The starting design is an antibody Fv modelled against a bacterial transposase of the IS3/IS911 family.

Target sequence: MPRSYDKNFKAMIVNLIVNEKHSTIATANQFDIPLKTLEKWITAYNKDHNVFDEDYLSKEQQIIELKKRNSKLEKDNEILKKTITLLAKKE

Starting design: VH: QVQLQQSGAELVKPGASVKLSCKASGYTVTSSYMHWVKQRPGQGLEWIGEIDTSDGITNYNQIFEGKATLTVDKSSTTAYLQLSSLTSEDSAVYYCAREYDYSGYLAYWGQGTSVTVSS VL: DIVMTQSPSSLTVTAGEKVTMTCKSSQSLLSKYDNINYLTWYQQIPGQPPKLLIYWASNRYSGVPDRFTGSGSGTDFTLTISSVQAEDLAVYYCQNSGGDTDTFGVGTKLELK

Here is the predicted structure of the unmutated complex.
């Protein structure tokens, strides 16, 4: 059966190594995690300590989401401007 | 069994952005890595990066940081590669490839998407 | 980054000949803790995506003919084709997956006379 690791598990494992100073190698063996995969989790954590939070978005994904929101807001604003023009049409 | 279907060819202008897709079917894989690989005409394979499809966490080849952005939509089982600020150097075929069970090897490959940046 | 060096850059052989090509990594790809060499060989036929041939240095992927053999450990790896067939004309790439970033060799092109 393919292995599966959720964010809470990754966060717990990285805490054992980074904060509680357990051996990376011993931890990988004990929890059946390929050593290279565990090293990737540690690298990700060192780049951003929030990486395993449930609501985490990378800076690149945050920019994408903000651009999507901005585009929607611009579209909504244009609709509202047109609506105001129609409602103000009394001349 | 597992199939990776990539989006169609792109012809784009310099300075624009493009977003390529890679839809997985056949095998429900919610963990392990989807990789992206660039191949310029007549050239070898160049690793762009990887994304864990279970949580969207990425790891990039340093030379593609700022150029490539990997995202995933778990509900549609689709991974994405966005390329920004396109130049003629970005004209290539882009492959998605699926790592089997955190194994490090790429068992499944998409058919590739050709991106042509006209300058 | 781990540098992958493949040699030769190309081979021209007669069908039925034995072919050997090499891949060297700048750092060991052998994990002491699971005893896996994180080295993979791919075949790419012109106009097609790469196909997995050999994983973990020496394991033949499902459906790969037994004429393909991967060997080596640590930093030195070899792909051998015991009797080259016409359908084996391709570029062969090695890949490192033992470091933080994956890297490919530049490839070895196999041609028939």
């Amino acid at each position: 059966m393919p292995r599966s690791y959720d964010k809470n598990f990754k966060a717990m494992i990285v805490n054992l190594i980074v904060n509680e100073k357990h051996s990376t190698i011993a931890t990988a063996n004990q929890f059946d995690i390929p050593l290279k995969t565990l090293e990737k989790w540690i690298t990700a954590y060192n780049k951003d300590h929030n990486v395993f939070d449930e609501d985490y978005l990378s800076k690149e994904q945050q920019i994408i989401e903000l651009k999507k929101r901005n585009s929607k807001l611009e579209k909504d604003n244009e609709i509202l401007k047109k609506t105001i023009t129609l409602l103000a049409k009394k001349e | 069994q597992v199939q990776l279907q990539q989006s169609g060819a792109e012809l784009v202008k310099p300075g624009a952005s493009v977003k390529l897709s890679c839809k997985a079917s056949g095998y429900t894989v919610t963990s392990s890595y989807m990789h992206w690989v660039k191949q310029r005409p007549g050239q070898g394979l160049e690793w762009i990066g990887e994304i864990d499809t279970s949580d969207g966490i990425t790891n990039y080849n340093q030379i593609f940081e700022g150029k490539a952005t990997l995202t995933v939509d778990k509900s549609s089982t689709t991974a994405y590669l966005q390329l920004s600020s396109l130049t003629s150097e970005d004209s290539a075929v882009y492959y998605c490839a699926r790592e089997y069970d955190y194994s490090g090897y790429l068992a499944y490959w998409g058919q590739g998407t050709s991106v042509t940046v006209s300058s | 980054d781990i540098v992958m060096t493949q040699s030769p850059s190309s081979l021209t052989v007669t069908a039925g000949e034995k072919v050997t090509m090499t891949c060297k990594s700048s750092q060991s790809l052998l994990s002491k803790y699971d005893n896996i060499n994180y080295l993979t060989w791919y075949q790419q036929i012109p106009g097609q995506p790469p196909k997995l041939l050999i994983y973990w240095a020496s394991n033949r992927y499902s459906g790969v003919p037994d004429r393909f053999t991967g060997s080596g450990s640590g930093t030195d790896f070899t792909l051998t084709i015991s009797s080259v067939q016409a359908e084996d004309l391709a570029v062969y790439y090695c890949q490192n997956s033992g470091g933080d970033t994956d890297t490919f060799g530049v490839g070895t092109k196999l041609e028939l006379k």

Numbering runs sequentially along each chain, and binder residues are marked VH or VL. In CDR-H2, VH Glu50 forms a salt bridge with target Lys40, VH Asp52 and Asp55 pair with target Lys10, and VH Ile57 rests on target Val51 and Phe52. CDR-H3 meets the target's N-terminal segment and Thr37, the VH framework lies against the helix around target Gln61, and VL Tyr33 touches target Ile25 and Leu35.

All structures and outcomes here are computed predictions, untested by experiment. Each variant is built on and compared with the template, meaning the best design so far.

## Variant 1

VH Ser54 grazes target Tyr5 and Lys10. What does VH p.Ser54Asn do?

Result: The modelled interface is essentially unchanged, and the template stays. The asparagine hydrogen-bonds to the backbone of target Tyr5, but the pose shifts and VH Asp101 loses a backbone hydrogen bond to target Arg3, perhaps cancelling the gain.

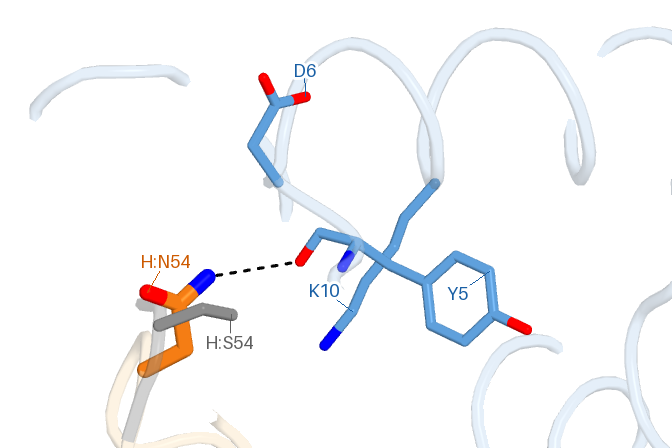
VH p.Ser54Asn beside target Tyr5, Asp6 and Lys10, with the old side chain gray, the new one orange and target residues blue. Throughout, dashed lines are the polar contacts of just the one model drawn; some don't hold up in repeat predictions, and the text doesn't count them.

## Variant 2

VH His35, in CDR-H1, has no lasting contact with the target. How does VH p.His35Trp fare?

Result: It comes out ahead in the prediction and becomes the template. The tryptophan only brushes target Lys36 and Lys40. Elsewhere, VH Asn59 gains packing against target Lys40 and a hydrogen bond to its backbone, VH Glu65 pairs with target Lys47, and VL Tyr33 leaves target Leu35. The larger ring may help indirectly, by repositioning its neighbours.

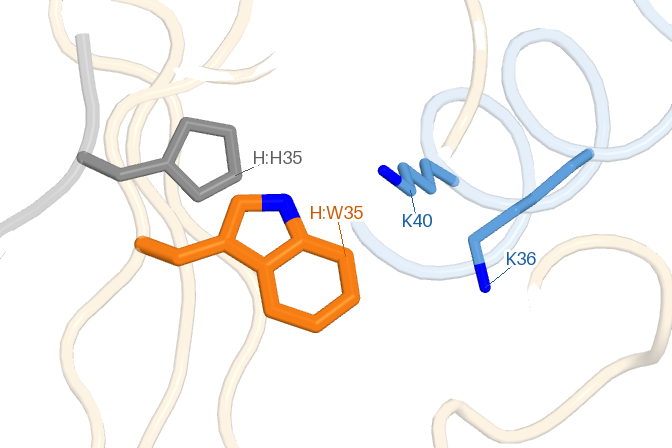
VH p.His35Trp with target Lys36 and Lys40.

## Variant 3

VH Tyr33 lies against target Lys40, VH Asp55 contacts target Lys7 and Lys10, and VH Tyr102 touches target Arg3, Tyr5 and Thr37. What follows from VH p.Tyr33Phe + p.Asp55Ser + p.Tyr102Leu?

Result: The modelled interface deteriorates sharply, and no reliable pose emerges. A hydroxyl, a charge and a phenol ring disappear together, so no single swap can be blamed.

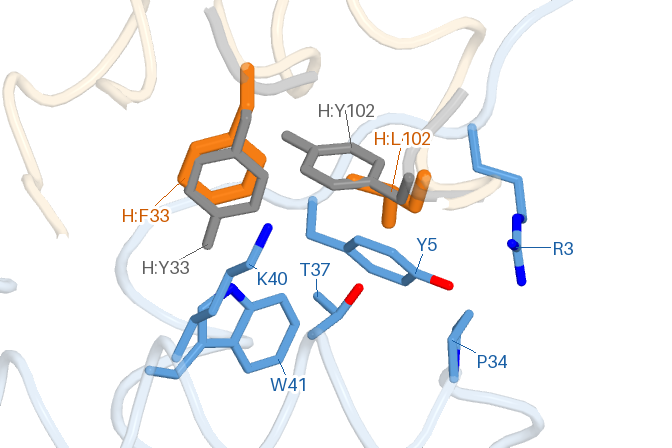
VH p.Tyr33Phe + p.Tyr102Leu amid target Arg3, Tyr5, Thr37 and Lys40.

## Variant 4

VH Asp55 leans on target Lys7 and forms a salt bridge with Lys10. What is the effect of VH p.Asp55Phe?

Result: This variant falls far behind in the prediction, with no dependable placement on the target. A bulky, uncharged ring is probably a poor partner for the lysines.

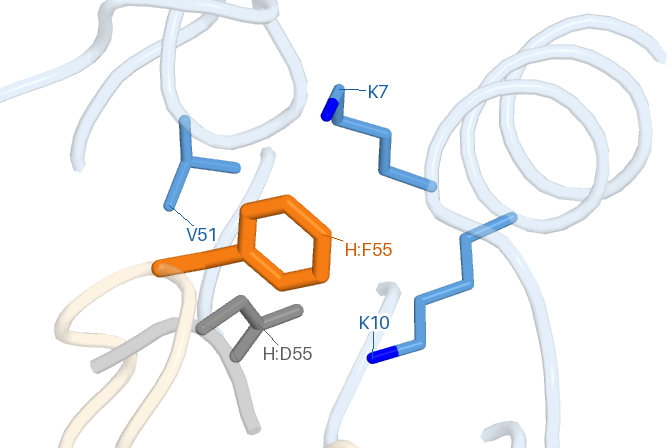
VH p.Asp55Phe near target Lys7, Lys10 and Val51.

## Variant 5

VL Ser97, in CDR-L3, just reaches target Lys36. What happens with VL p.Ser97Leu?

Result: The modelled interface improves, and the swap joins VH Trp35 in the template. The leucine packs against target Lys36, plausibly using the hydrocarbon stem of that side chain. VH Asn59 moves its packing from target Lys40 to Thr43, while VH Asp101 loses a backbone hydrogen bond to target Arg3.

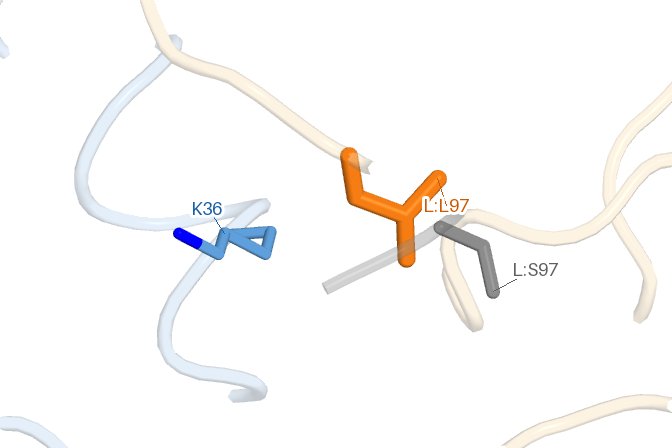
VL p.Ser97Leu next to target Lys36.

## Variant 6

VL Ser31, in CDR-L1, makes glancing contact with target Leu35. How does VL p.Ser31Met compare?

Result: It comes out far behind in the prediction and yields no trustworthy pose. The long side chain may not fit, although the contacts do not establish a cause.

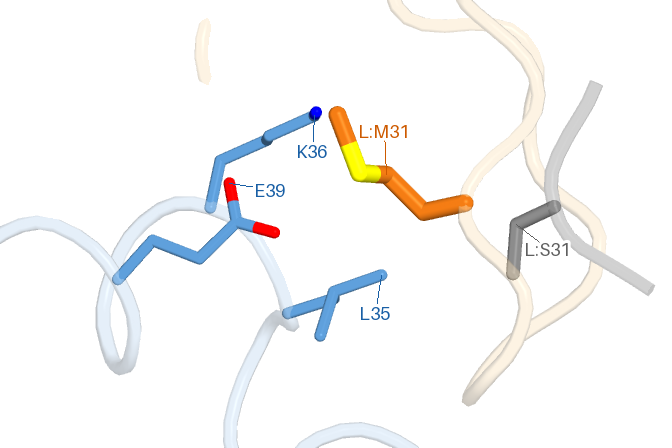
VL p.Ser31Met laid onto the template's pose, with target Leu35, Lys36 and Glu39.

## Variant 7

VH Asp55 still touches target Lys7 and pairs with Lys10. What does VH p.Asp55Phe do now that the template carries VL Leu97?

Result: Again the modelled interface deteriorates severely, leaving the pose uncertain. The same outcome on both templates suggests that these lysines favor a compact, acidic partner.

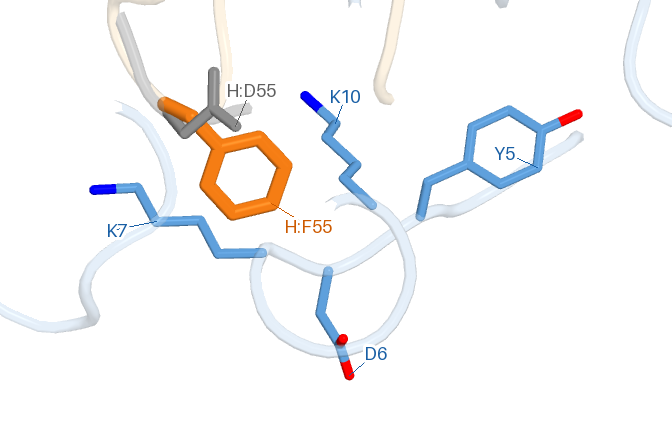
VH p.Asp55Phe overlaid on the template's pose, near target Tyr5, Asp6, Lys7 and Lys10.

## Variant 8

In the template, VH Glu99 of CDR-H3 forms a salt bridge with target Lys40. Where does VH p.Glu99Leu land?

Result: The prediction puts it far behind. The binder adopts a different pose, with the leucine against target Ser4. The lost charge pair may have helped hold the earlier arrangement.

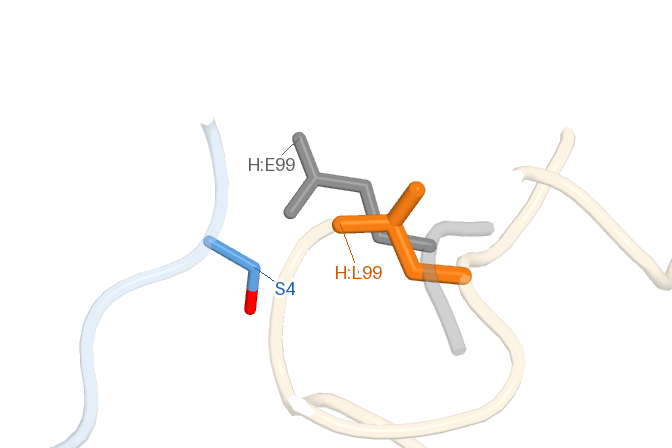
VH p.Glu99Leu by target Ser4, with the old binder laid onto the new pose.

## Variant 9

VL Tyr33, in CDR-L1, rests on target Ile25. What comes of VL p.Tyr33Arg?

Result: The modelled interface deteriorates greatly. The binder sits differently, and the arginine meets target Met1, Tyr5 and Phe9. An aromatic ring likely suits the nonpolar isoleucine better than a flexible cation does.

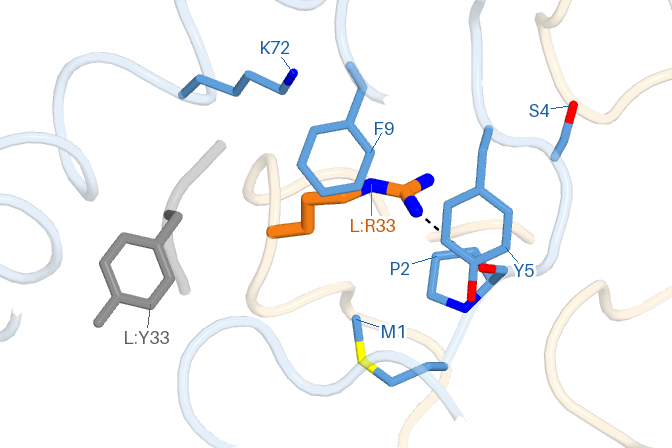
VL p.Tyr33Arg with target Met1, Tyr5 and Phe9, the old binder superimposed on the new pose.

## Variant 10

VH Asn59, in CDR-H2, hydrogen-bonds to the backbone of target Lys40 and Ala44 and touches Thr43. How does the design respond to VH p.Asn59Glu?

Result: It drops far behind in the prediction and cannot be placed reliably. Glutamate is longer and lacks the amide's hydrogen-bond donor, so it probably matches this stretch of backbone poorly.

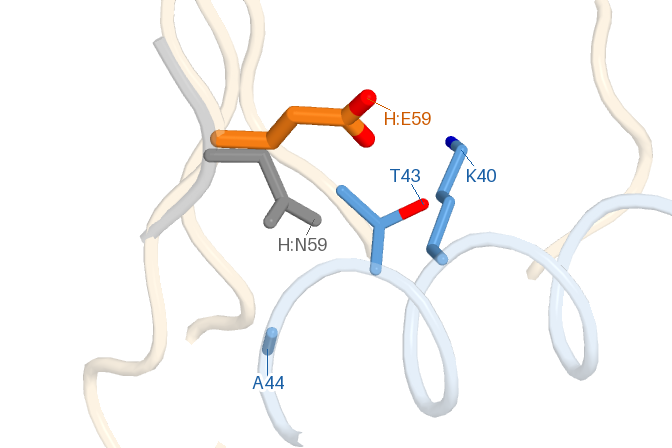
VH p.Asn59Glu set onto the template's pose, beside target Lys40, Thr43 and Ala44.

## Variant 11

VH Tyr102, in CDR-H3, nestles among target Arg3, Tyr5 and Thr37, and its backbone hydrogen-bonds to that threonine. What does VH p.Tyr102Asn change?

Result: A steep deterioration of the modelled interface follows, with no convincing pose. A small amide presumably cannot replace the ring's broad packing surface.

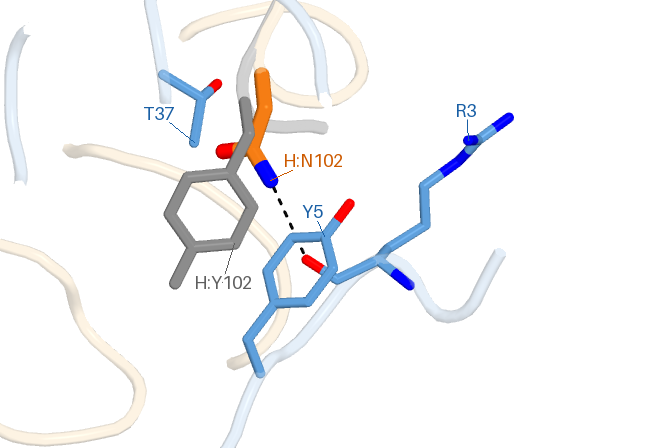
VH p.Tyr102Asn with target Arg3, Tyr5 and Thr37.

## Variant 12

VH Ile57 sits against target Val51 and Phe52. How does VH p.Ile57Tyr turn out?

Result: The variant comes out far behind in the prediction, its placement unresolved. This nonpolar patch may lack room for a longer, hydroxyl-tipped ring.

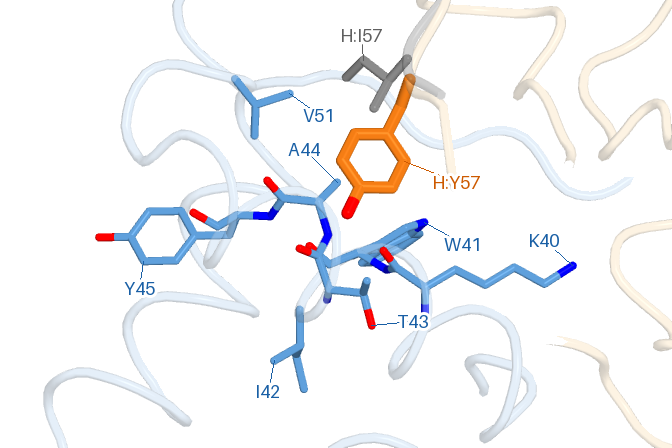
VH p.Ile57Tyr laid onto the template's pose, near target Trp41, Ala44, Tyr45 and Val51.

## Variant 13

VH Gly56, in CDR-H2, skims target Gln61, VH Glu99 pairs with target Lys40, and VL Leu97 lies along target Lys36. What happens with VH p.Gly56Asp + VH p.Glu99Leu + VL p.Leu97Ser?

Result: The modelled interface deteriorates. In a different pose, VH Asp56 hydrogen-bonds to target Ser58, while VH Leu99 and VL Ser97 only graze target Ser4 and Arg3, respectively. Losing the lysine contacts is a plausible cause, though each swap's share is unclear.

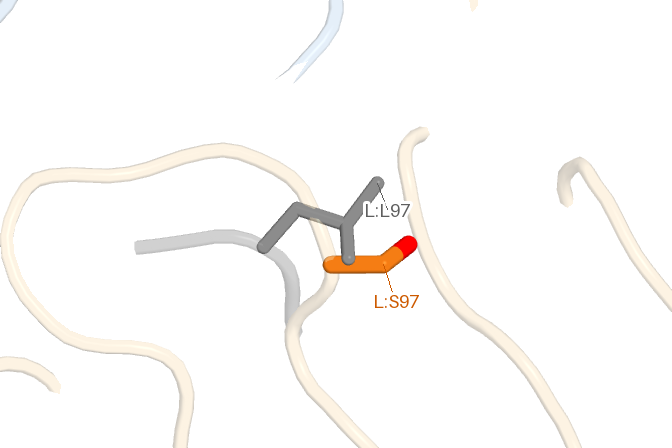
VL p.Leu97Ser with the old binder laid onto the new pose and no target residue near enough to draw.

## Variant 14

VH Ser54 lightly touches target Tyr5 and Lys10, VL Ser31 brushes target Leu35, and VL Asp34, also in CDR-L1, has no stable contact. What is the effect of VH p.Ser54Asn + VL p.Ser31Pro + VL p.Asp34Glu?

Result: The modelled interface improves, and all three swaps enter the template. VH Asn54 hydrogen-bonds to the backbone of target Tyr5, VL Pro31 packs against target Leu35, and VL Glu34 just reaches that leucine. Compact, rigid proline may fit where methionine did not. Still, no swap can take sole credit, and the asparagine alone made little difference to the starting design.

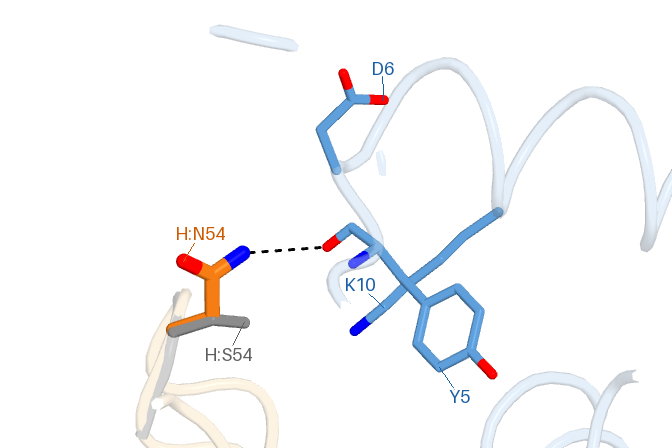
VH p.Ser54Asn alongside target Tyr5, Asp6 and Lys10.

## Variant 15

VH Tyr102 retains its packing with target Arg3, Tyr5 and Thr37 and its backbone bond to the threonine. How does VH p.Tyr102Ser fare?

Result: It ends up far behind in the prediction. The serine touches target Pro34 and hydrogen-bonds to Thr37, but the packing with target Arg3 and Tyr5 is gone. VH Thr30 and Asp101 also lose target Pro2, and VH Thr71 loses target Glu60. As with asparagine, the missing ring seems the likely cause.

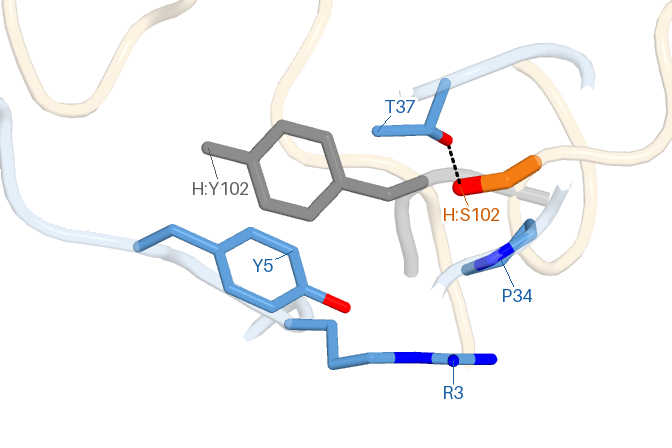
VH p.Tyr102Ser among target Arg3, Tyr5, Pro34 and Thr37.

## Variant 16

VH Asn59 still bonds to the backbone of target Lys40 and Ala44 and contacts Thr43. What does VH p.Asn59Ser bring?

Result: The modelled interface deteriorates heavily. The serine rests on target Lys40 without those hydrogen bonds. Also lost are the VH Thr30 contact with target Pro2, the VH Asn54 bond to target Tyr5 and the VH Asp101 salt bridge with target Arg3. Taken with the glutamate variant, this suggests that asparagine's particular reach and amide group suit the site.

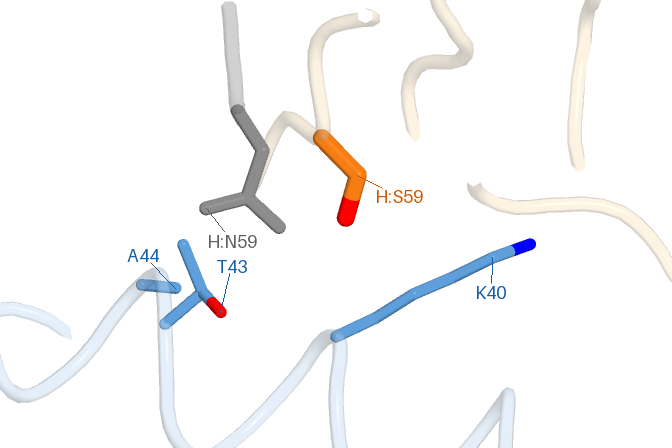
VH p.Asn59Ser facing target Lys40, Thr43 and Ala44.

## Variant 17

VH Thr58, in CDR-H2, has only a faint contact with target Ala44. Where does VH p.Thr58Phe leave the design?

Result: It comes out about level in the prediction, so the swap is not kept. The ring skims target Ala44 and Ser58. VH Asn59 gains packing with target Ala44, and the backbones of VH Asp101 and VL Gly99 bond to target Arg3 and Lys36, respectively. VL Leu97 loses its packing against that lysine, which may offset these gains.

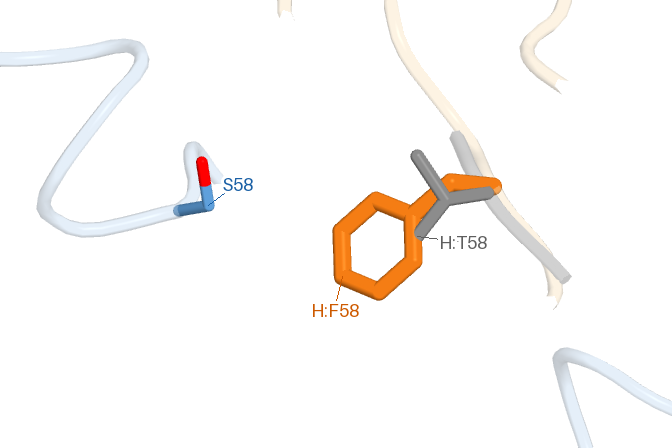
VH p.Thr58Phe near target Ser58.

## Variant 18

VH Ile57 remains against target Val51 and Phe52. What follows from VH p.Ile57Asn?

Result: The prediction leaves it far behind, without a credible pose. Asparagine is similar in size but polar, so this and the tyrosine variant point to a need for a medium-sized, nonpolar side chain.

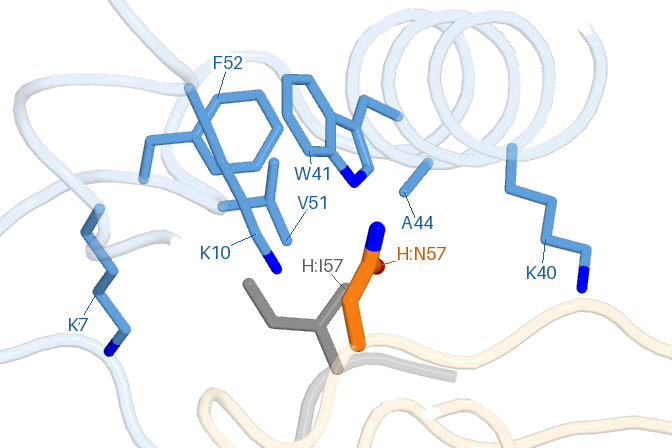
VH p.Ile57Asn overlaid on the template's pose, with target Trp41, Ala44, Val51 and Phe52.

## What this target wants

The best design is variant 14, which carries VH p.His35Trp + p.Ser54Asn and VL p.Ser31Pro + p.Asp34Glu + p.Ser97Leu. It comes out far ahead of the start in the prediction, although confidence in its modelled interface is only moderate.

Final design: VH: QVQLQQSGAELVKPGASVKLSCKASGYTVTSSYMWWVKQRPGQGLEWIGEIDTNDGITNYNQIFEGKATLTVDKSSTTAYLQLSSLTSEDSAVYYCAREYDYSGYLAYWGQGTSVTVSS VL: DIVMTQSPSSLTVTAGEKVTMTCKSSQSLLPKYENINYLTWYQQIPGQPPKLLIYWASNRYSGVPDRFTGSGSGTDFTLTISSVQAEDLAVYYCQNLGGDTDTFGVGTKLELK

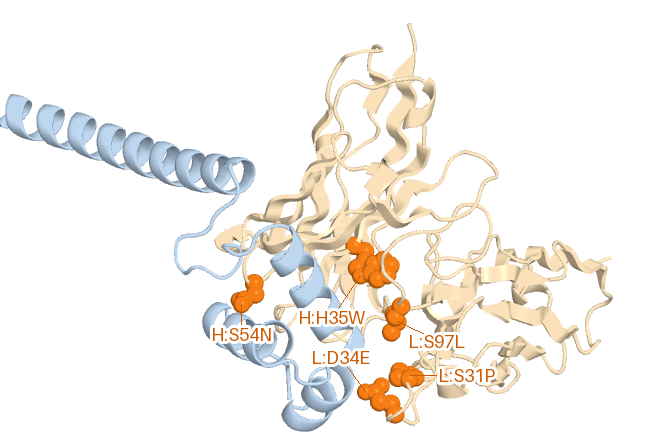
The whole final complex, with the target pale blue, the binder pale orange and side chains that differ from the start as orange spheres.

The predictions favor acidic side chains facing this target's basic residues. Single swaps support VH Asp55 at target Lys10 and VH Glu99 at target Lys40. VH Glu50, Asp52, Glu65, Asp73 and Asp101 also form modelled salt bridges, but their contributions are untested.

Around these charges, the predictions favor an aromatic ring at VH Tyr102 against target Arg3, Tyr5 and Thr37, and another at VL Tyr33 against target Ile25. They also prefer a branched, nonpolar VH Ile57 on target Val51 and Phe52, and the amide of VH Asn59 along the backbone of target Lys40 and Ala44. Bulky VH Trp35 and nonpolar VL Leu97 each improve the modelled interface near target Lys36, whereas VH Asn54, VL Pro31 and VL Glu34 are supported only as a group.

The swaps to avoid, by these predictions, are those that replace the tested salt-bridging acids with hydrophobic residues, shrink VH Tyr102, make VH Ile57 polar or bulkier, remove the amide of VH Asn59, or put methionine at VL position 31 or arginine at VL position 33.